Fitting an antibody to a charged helix and loop on YvoA

How does an antibody grip a surface where acidic and basic side chains crowd together on a helix, right beside a loop of small, greasy and amide residues? It has to accommodate the charges and cover the nonpolar patches at once. That is our problem on YvoA, an HTH-type transcriptional repressor from Eubacteriales.

Here is the target: MILNLDFNSDIPIYTQIKEQIIKSIATGDLKLNESLPSVRNMAEEIGVNLHTVNKSYNLLKDEGYINIDRRKGAIVNTLPLEKKMTMLKKSNLH

And here is the starting antibody Fv: VH: EVKLLESGPGLVAPSESLSITCTISGFDITKAGISWIRQPPGKGLEWLGVILLKGKTIFNSLFKSRLSITRDNSKSQVFLEMDSLQTDDTAMYYCAKYKVDAGFDYWGQGTSVTVSS VL: EIVMTQSPKFMSTSIGDRVNITCKATQNIYNYVTWYQQKPGQSPQALIFLASKRFTGVPARFTGSGSGTDFTLTINNVKSEDLADYFCLQIFSMPQTFGSGTKLEIK

Predicted complex (target, then binder):
Amino acid sequence: MILNLDFNSDIPIYTQIKEQIIKSIATGDLKLNESLPSVRNMAEEIGVNLHTVNKSYNLLKDEGYINIDRRKGAIVNTLPLEKKMTMLKKSNLH
Amino acid sequence: EVKLLESGPGLVAPSESLSITCTISGFDITKAGISWIRQPPGKGLEWLGVILLKGKTIFNSLFKSRLSITRDNSKSQVFLEMDSLQTDDTAMYYCAKYKVDAGFDYWGQGTSVTVSS
Amino acid sequence: EIVMTQSPKFMSTSIGDRVNITCKATQNIYNYVTWYQQKPGQSPQALIFLASKRFTGVPARFTGSGSGTDFTLTINNVKSEDLADYFCLQIFSMPQTFGSGTKLEIK
Repeated sequence: MILNLDFNSDIPIYTQIKEQIIKSIATGDLKLNESLPSVRNMAEEIGVNLHTVNKSYNLLKDEGYINIDRRKGAIVNTLPLEKKMTMLKKSNLH
Repeated sequence: EVKLLESGPGLVAPSESLSITCTISGFDITKAGISWIRQPPGKGLEWLGVILLKGKTIFNSLFKSRLSITRDNSKSQVFLEMDSLQTDDTAMYYCAKYKVDAGFDYWGQGTSVTVSS
Repeated sequence: EIVMTQSPKFMSTSIGDRVNITCKATQNIYNYVTWYQQKPGQSPQALIFLASKRFTGVPARFTGSGSGTDFTLTINNVKSEDLADYFCLQIFSMPQTFGSGTKLEIK
């Protein structure tokens, strides 16, 4: 998974991280039950402080895109996107 | 036993290019960022850019059109290229190991670059 | 774009004195400050990270404090070998930026 951050943007870095991870789930580049890097490993890989990466991971958790597993860390959950797809299918009915 | 050693040309004519090599031992260069920093004579430090663990680069916007940072993992070397040098690019050039919560914890000894006709 | 305003620019002190060097950031950087010492003719050496933690081998007379926007490096019981330039660095966000430096002279 590759994140392309814009440090000159008005969009906060923690939002950019979150949205790009959600996009990777939507495209299938991150699969159900796949582990994200630890906060420290992600921070070192993208050159972002631990506080900012942790904020992004907490937002992803709160929105249901990841779950915390004691052994495996941050685990991808596809259910929020699956629920959106189901709701879009229902809305196409009259 | 972490060591970084810069090697550069010393003297560069104006408008020419600069190439500096950082040779690293004592750690795996794919496990930390490697940054370039310069110090004009009698002046403060200027961050130039970094190459991160997986090869992504981030440059200081003041220099980014003139800079390239690359590496050769098999040789444990990182390379700085800078184009269109002028006399105000005269400085000591350092490479340093970068960690997100520590900053630049190990520095090379630096290599002096003079831009003069 | 985070500017680190460092003061004083110059300081002259005596052996045994206590010295304070300050850096102020233009925005909240939490504790993401690193302090450096640069002795004449040498490359910078890391002293303090995360505002207050000493790097291995750094004497206890060097202490760091502060959070948010205001940070202080304190040198207690100054010794002759402390003749150097001192710099702060913010590592909260790229581009990383240094303070302008403090030259410490020993009388």

Every structure and binding outcome you will meet is a computed prediction, and none is a measurement. H: and L: mark the heavy and light chains, each numbered sequentially rather than by an antibody scheme; unprefixed residues belong to the target. We compare each candidate with the baseline, the best design so far.

1. We begin with H:V100P in CDR-H3. The valine nestles against A43, E44, G47 and L50 and makes a backbone hydrogen bond to E44. Following this change, the antibody is predicted to bind far more weakly. No reliable complex emerges; proline's rigid ring probably distorts a closely fitted loop.

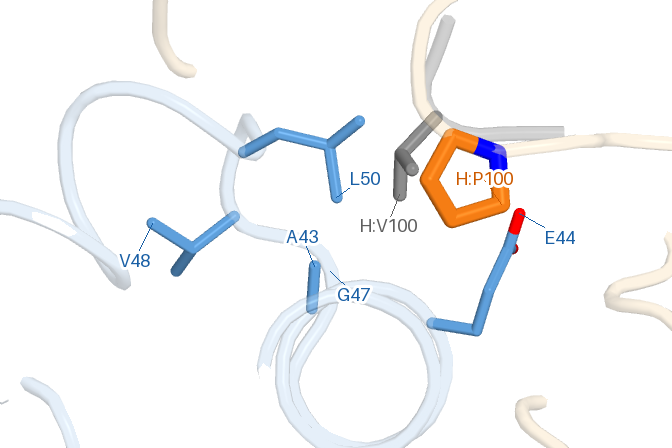
H:V100P overlaid on the baseline pose near A43, E44, G47 and L50, with the old side chain gray, the new one orange and target residues blue. Each close-up shows one of several predicted models, with close polar atoms joined by dashes; the text follows the consensus of the predictions, so the two can differ.

2. H:L52R replaces a CDR-H2 leucine resting on I46 and G47. It is worth a look because it sharply impairs predicted binding. The antibody has no dependable placement, perhaps because a long, charged side chain suits this nonpolar spot poorly.

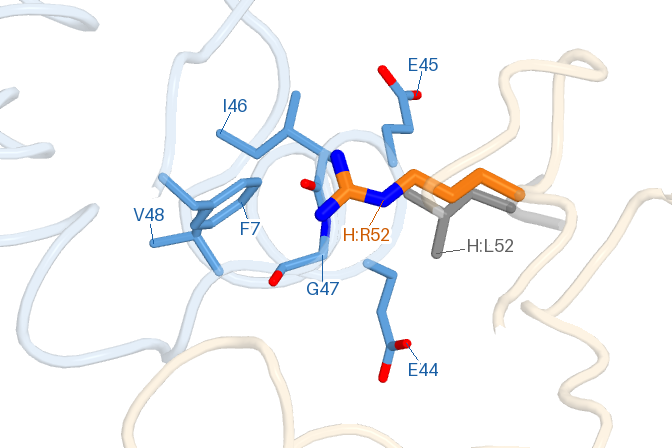
H:L52R overlaid on the baseline pose near E45, I46 and G47.

3. H:L52K puts lysine in place of the same leucine over I46 and G47. With it, the modelled hold is much less firm, and the docking is again uncertain. Although E44 and E45 lie nearby, this position seems to favor nonpolar contact over positive charge.

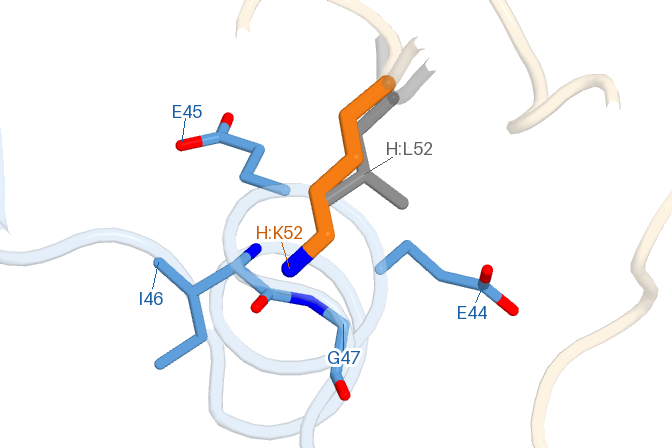
H:L52K overlaid on the baseline pose near E45, I46 and G47.

4. Now we combine H:K99N, L:Y32H and L:I91R. The lysine forms a salt bridge with E44, the tyrosine lies against N49 and H51 and hydrogen-bonds to the H51 backbone, and the isoleucine grazes N49. Following these changes, predicted binding is far weaker. With no trustworthy structure, we cannot apportion the blame.

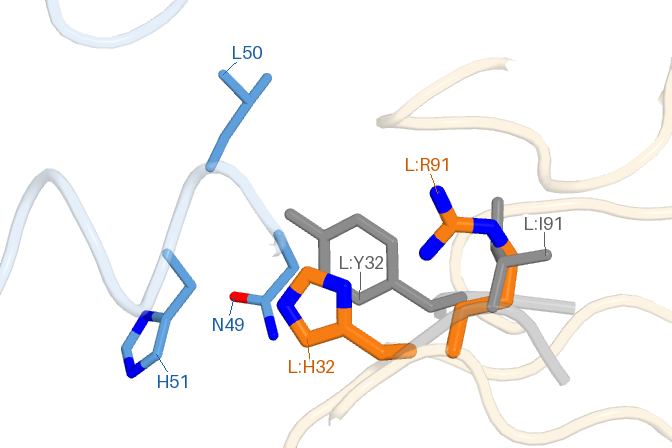
L:Y32H and L:I91R beside N49, L50 and H51.

5. H:L53Y, H:D101Y and L:M94F bring in aromatic rings. The original residues, respectively, lean on E44, pair with R40 while sitting near E44's like charge, and cover F7 and G47. This combination greatly impairs predicted binding and leaves the pose unresolved. Crowding or the lost salt bridge could be responsible.

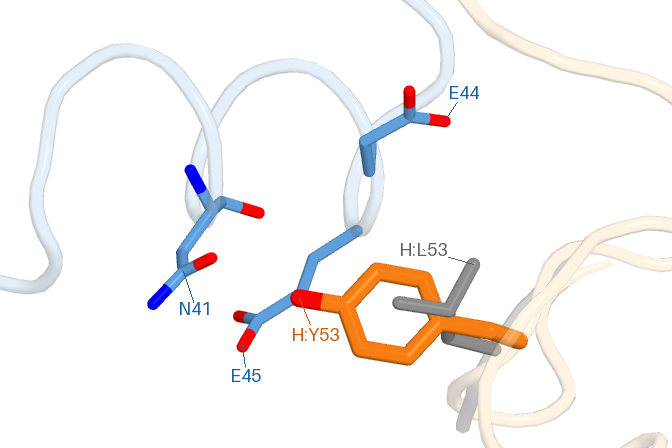
H:L53Y overlaid on the baseline pose near N41, E44 and E45.

6. Next come H:L52P, H:V100I and L:Y32N, replacing the leucine on I46 and G47, the valine against A43, E44, G47 and L50, and the tyrosine at N49 and H51. With them, the computed grip is far looser, with no convincing arrangement. Even the conservative isoleucine cannot be judged in this company.

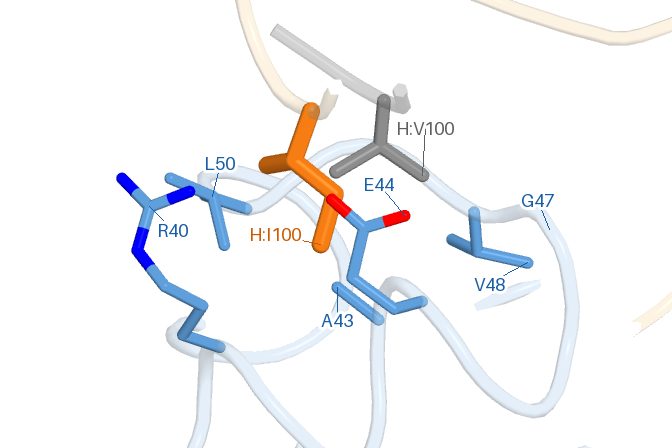
H:V100I overlaid on the baseline pose near A43, E44, G47 and L50.

7. Consider H:L52W, L:Y30R and L:I91R. The leucine covers I46 and G47, the tyrosine touches and hydrogen-bonds to H51, and the isoleucine brushes N49. Following these changes, expected binding drops steeply and the pose is in doubt. Tryptophan may be too bulky, but either arginine could also be the cause.

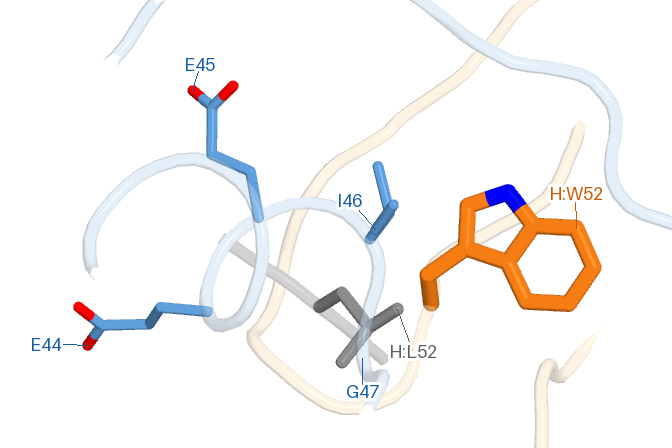
H:L52W beside E44, E45, I46 and G47.

8. H:Y98D changes a tyrosine that only skims E44 and G47. It severely impairs predicted binding, giving no credible complex. Such light contacts do not explain the loss; the ring may support CDR-H3 itself, or aspartate may be unwelcome there.

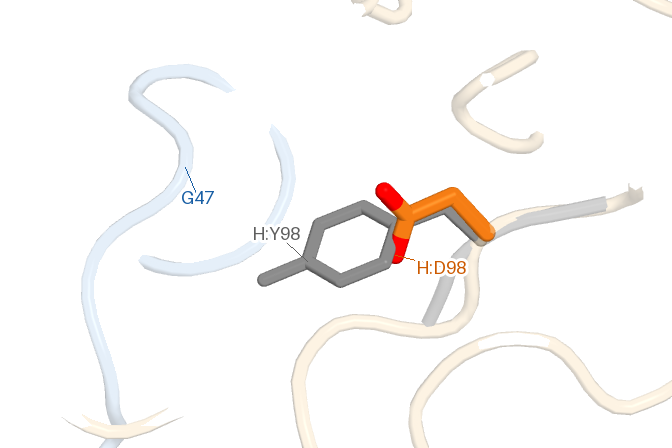
H:Y98D overlaid on the baseline pose near G47.

9. H:K99D reverses the charge of the lysine paired with E44. With it, the modelled hold is about as firm as before, so we keep the baseline. The aspartate sits near E44's like charge but forms a salt bridge with R40. Meanwhile H:Y98 gains a hydrogen bond to the G47 backbone, H:V100 loses its bond to E44, and H:D101 no longer crowds E44. These trades plausibly cancel.

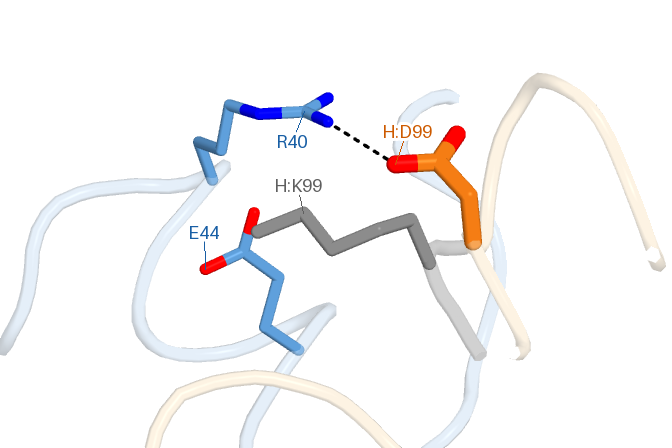
H:K99D beside R40 and E44.

10. H:L53R replaces the leucine leaning on E44. Following this change, the antibody is predicted to bind more strongly, and this becomes our baseline. Arginine keeps the E44 contact and adds a hydrogen bond to N41 and a salt bridge with E45. Its long stem likely does the leucine's job while its charged tip reaches polar partners.

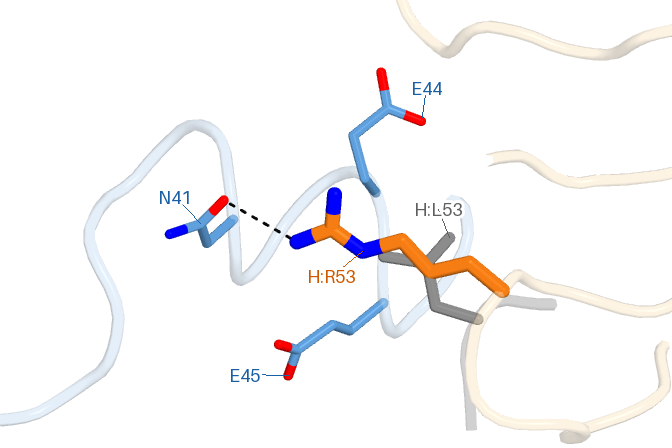
H:L53R beside N41, E44 and E45.

11. We revisit H:L52R on this baseline, again replacing the leucine over I46 and G47. It drastically impairs predicted binding, and the antibody finds no settled position. Adjacent residues apparently face different chemistry: a polar helix surface at H:53, a nonpolar patch at H:52.

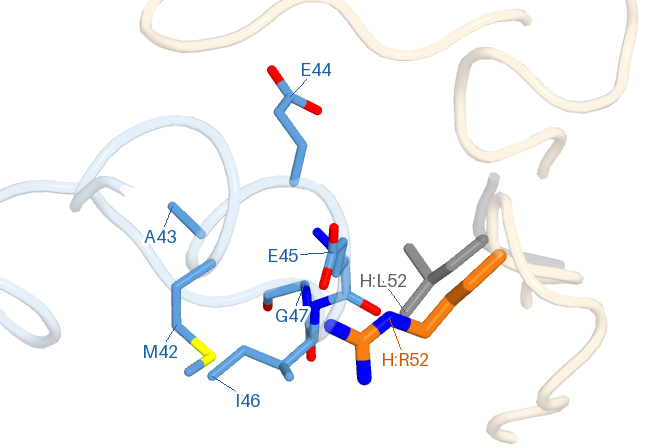
H:L52R overlaid on the baseline pose near E44, E45, I46 and G47.

12. L:S93L enlarges a CDR-L3 serine that scarcely reaches F7. With it, the computed grip is about equally firm, and the serine stays. Leucine does settle against F7, but extra nonpolar contact here seems to buy little.

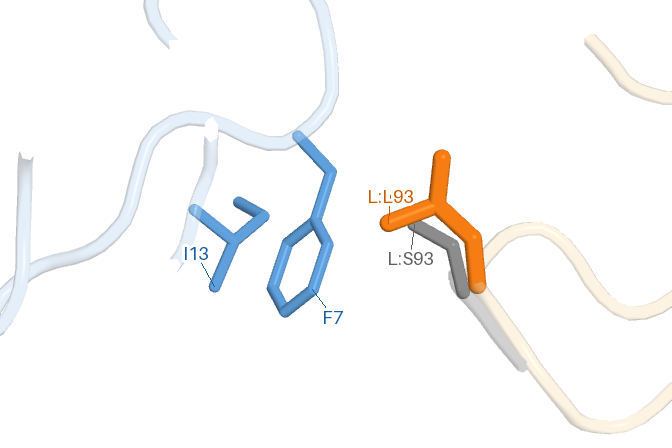
L:S93L beside F7 and I13.

13. H:V100D, L:Y32R and L:F92L alter the valine against the helix end, the tyrosine at N49 and H51, and a phenylalanine that lies on N49 and hydrogen-bonds to it through the backbone. Following them, predicted binding is much weaker, with no reliable pose. Burying aspartate beside E44 could be costly, as could losing either ring.

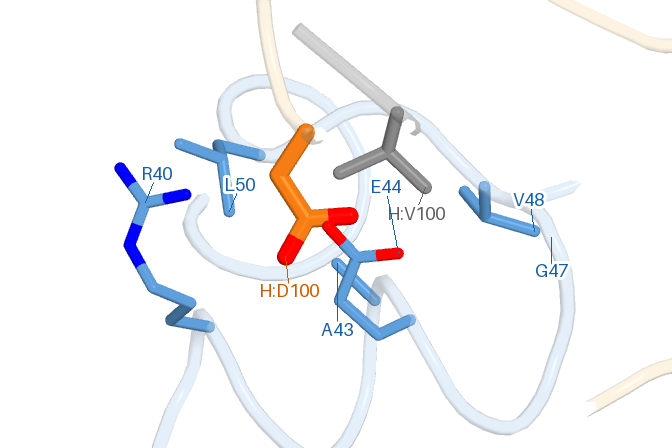
H:V100D overlaid on the baseline pose near A43, E44, G47 and L50.

14. L:I91L, L:F92Y and L:S93T change the residues that graze N49, bond to N49 and brush F7, respectively. Together they improve predicted binding, and all are carried into the baseline. Their contacts are essentially unchanged and do not explain the gain; a subtle shift in CDR-L3 shape is possible.

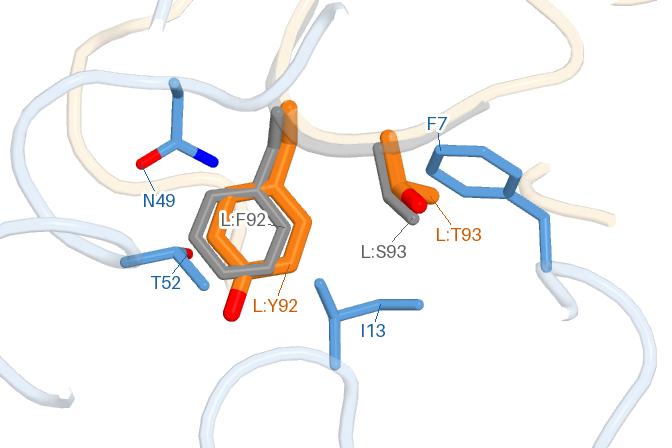
L:F92Y and L:S93T near F7, I13, N49 and T52.

15. L:L91I restores isoleucine where leucine just reaches N49. With it, the modelled hold is about the same, so the baseline keeps leucine. Isoleucine touches N49 just as lightly. The preceding gain therefore probably comes from L:F92Y, L:S93T or both.

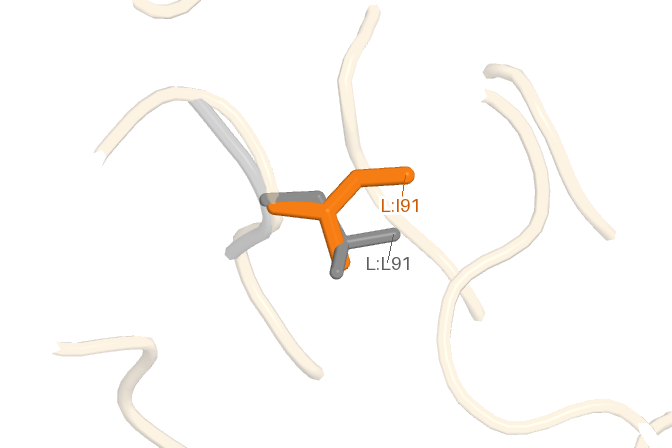
L:L91I, with no target residue close enough to draw.

16. H:D101N, L:Y92K and L:T93V replace the aspartate paired with R40, the tyrosine on N49 and the threonine skimming F7. Following these changes, predicted binding is far weaker and the docking unreliable, so the baseline stands. Losing the salt bridge or the ring could matter, but we cannot separate them.

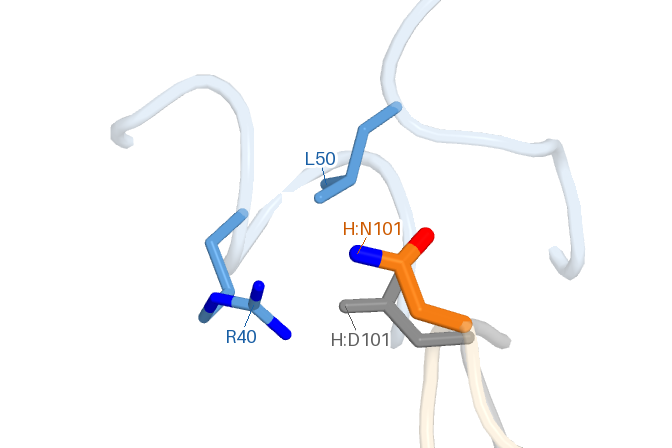
H:D101N overlaid on the baseline pose near R40 and L50.

The best design overall is candidate 14, carrying H:L53R, L:I91L, L:F92Y and L:S93T. It is predicted to bind better than the start, with moderate confidence in the interface.

Its sequence is: VH: EVKLLESGPGLVAPSESLSITCTISGFDITKAGISWIRQPPGKGLEWLGVILRKGKTIFNSLFKSRLSITRDNSKSQVFLEMDSLQTDDTAMYYCAKYKVDAGFDYWGQGTSVTVSS VL: EIVMTQSPKFMSTSIGDRVNITCKATQNIYNYVTWYQQKPGQSPQALIFLASKRFTGVPARFTGSGSGTDFTLTINNVKSEDLADYFCLQLYTMPQTFGSGTKLEIK

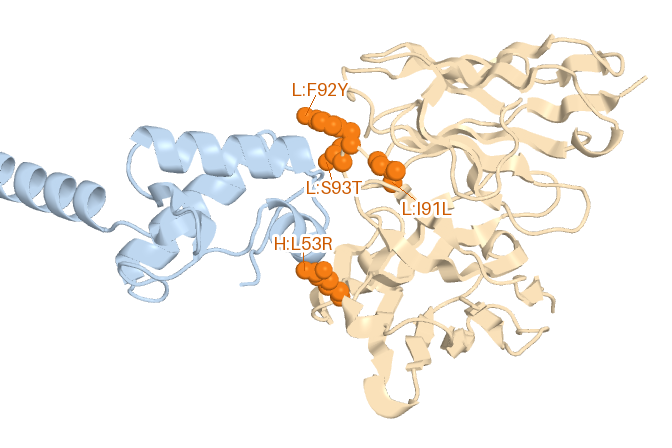
The final complex, with the target pale blue, the antibody pale orange and the changed side chains as orange spheres.

So what does this target want? The predictions favor matching charge to the helix and shape to the loop after it. On the helix, they favor arginine at H:53, reaching N41, E44 and E45, alongside H:K54 paired with E45 and H:D101 with R40. H:99, near both R40 and E44, accepts lysine or aspartate. Around G47, they favor keeping the aliphatic H:L52 and H:V100, with H:Y98 nearby.

The best model also places tyrosines at L:30, L:32 and L:92 around N49 and H51, and H:I58 and L:M94 against F7, though none is tested by a change on its own. L:91 takes leucine or isoleucine, and leucine at L:93 adds no evident benefit. Above all, the predictions argue against positive charge at H:52, proline at H:100 and aspartate at H:98, and they give little support to replacing several well-seated side chains at once.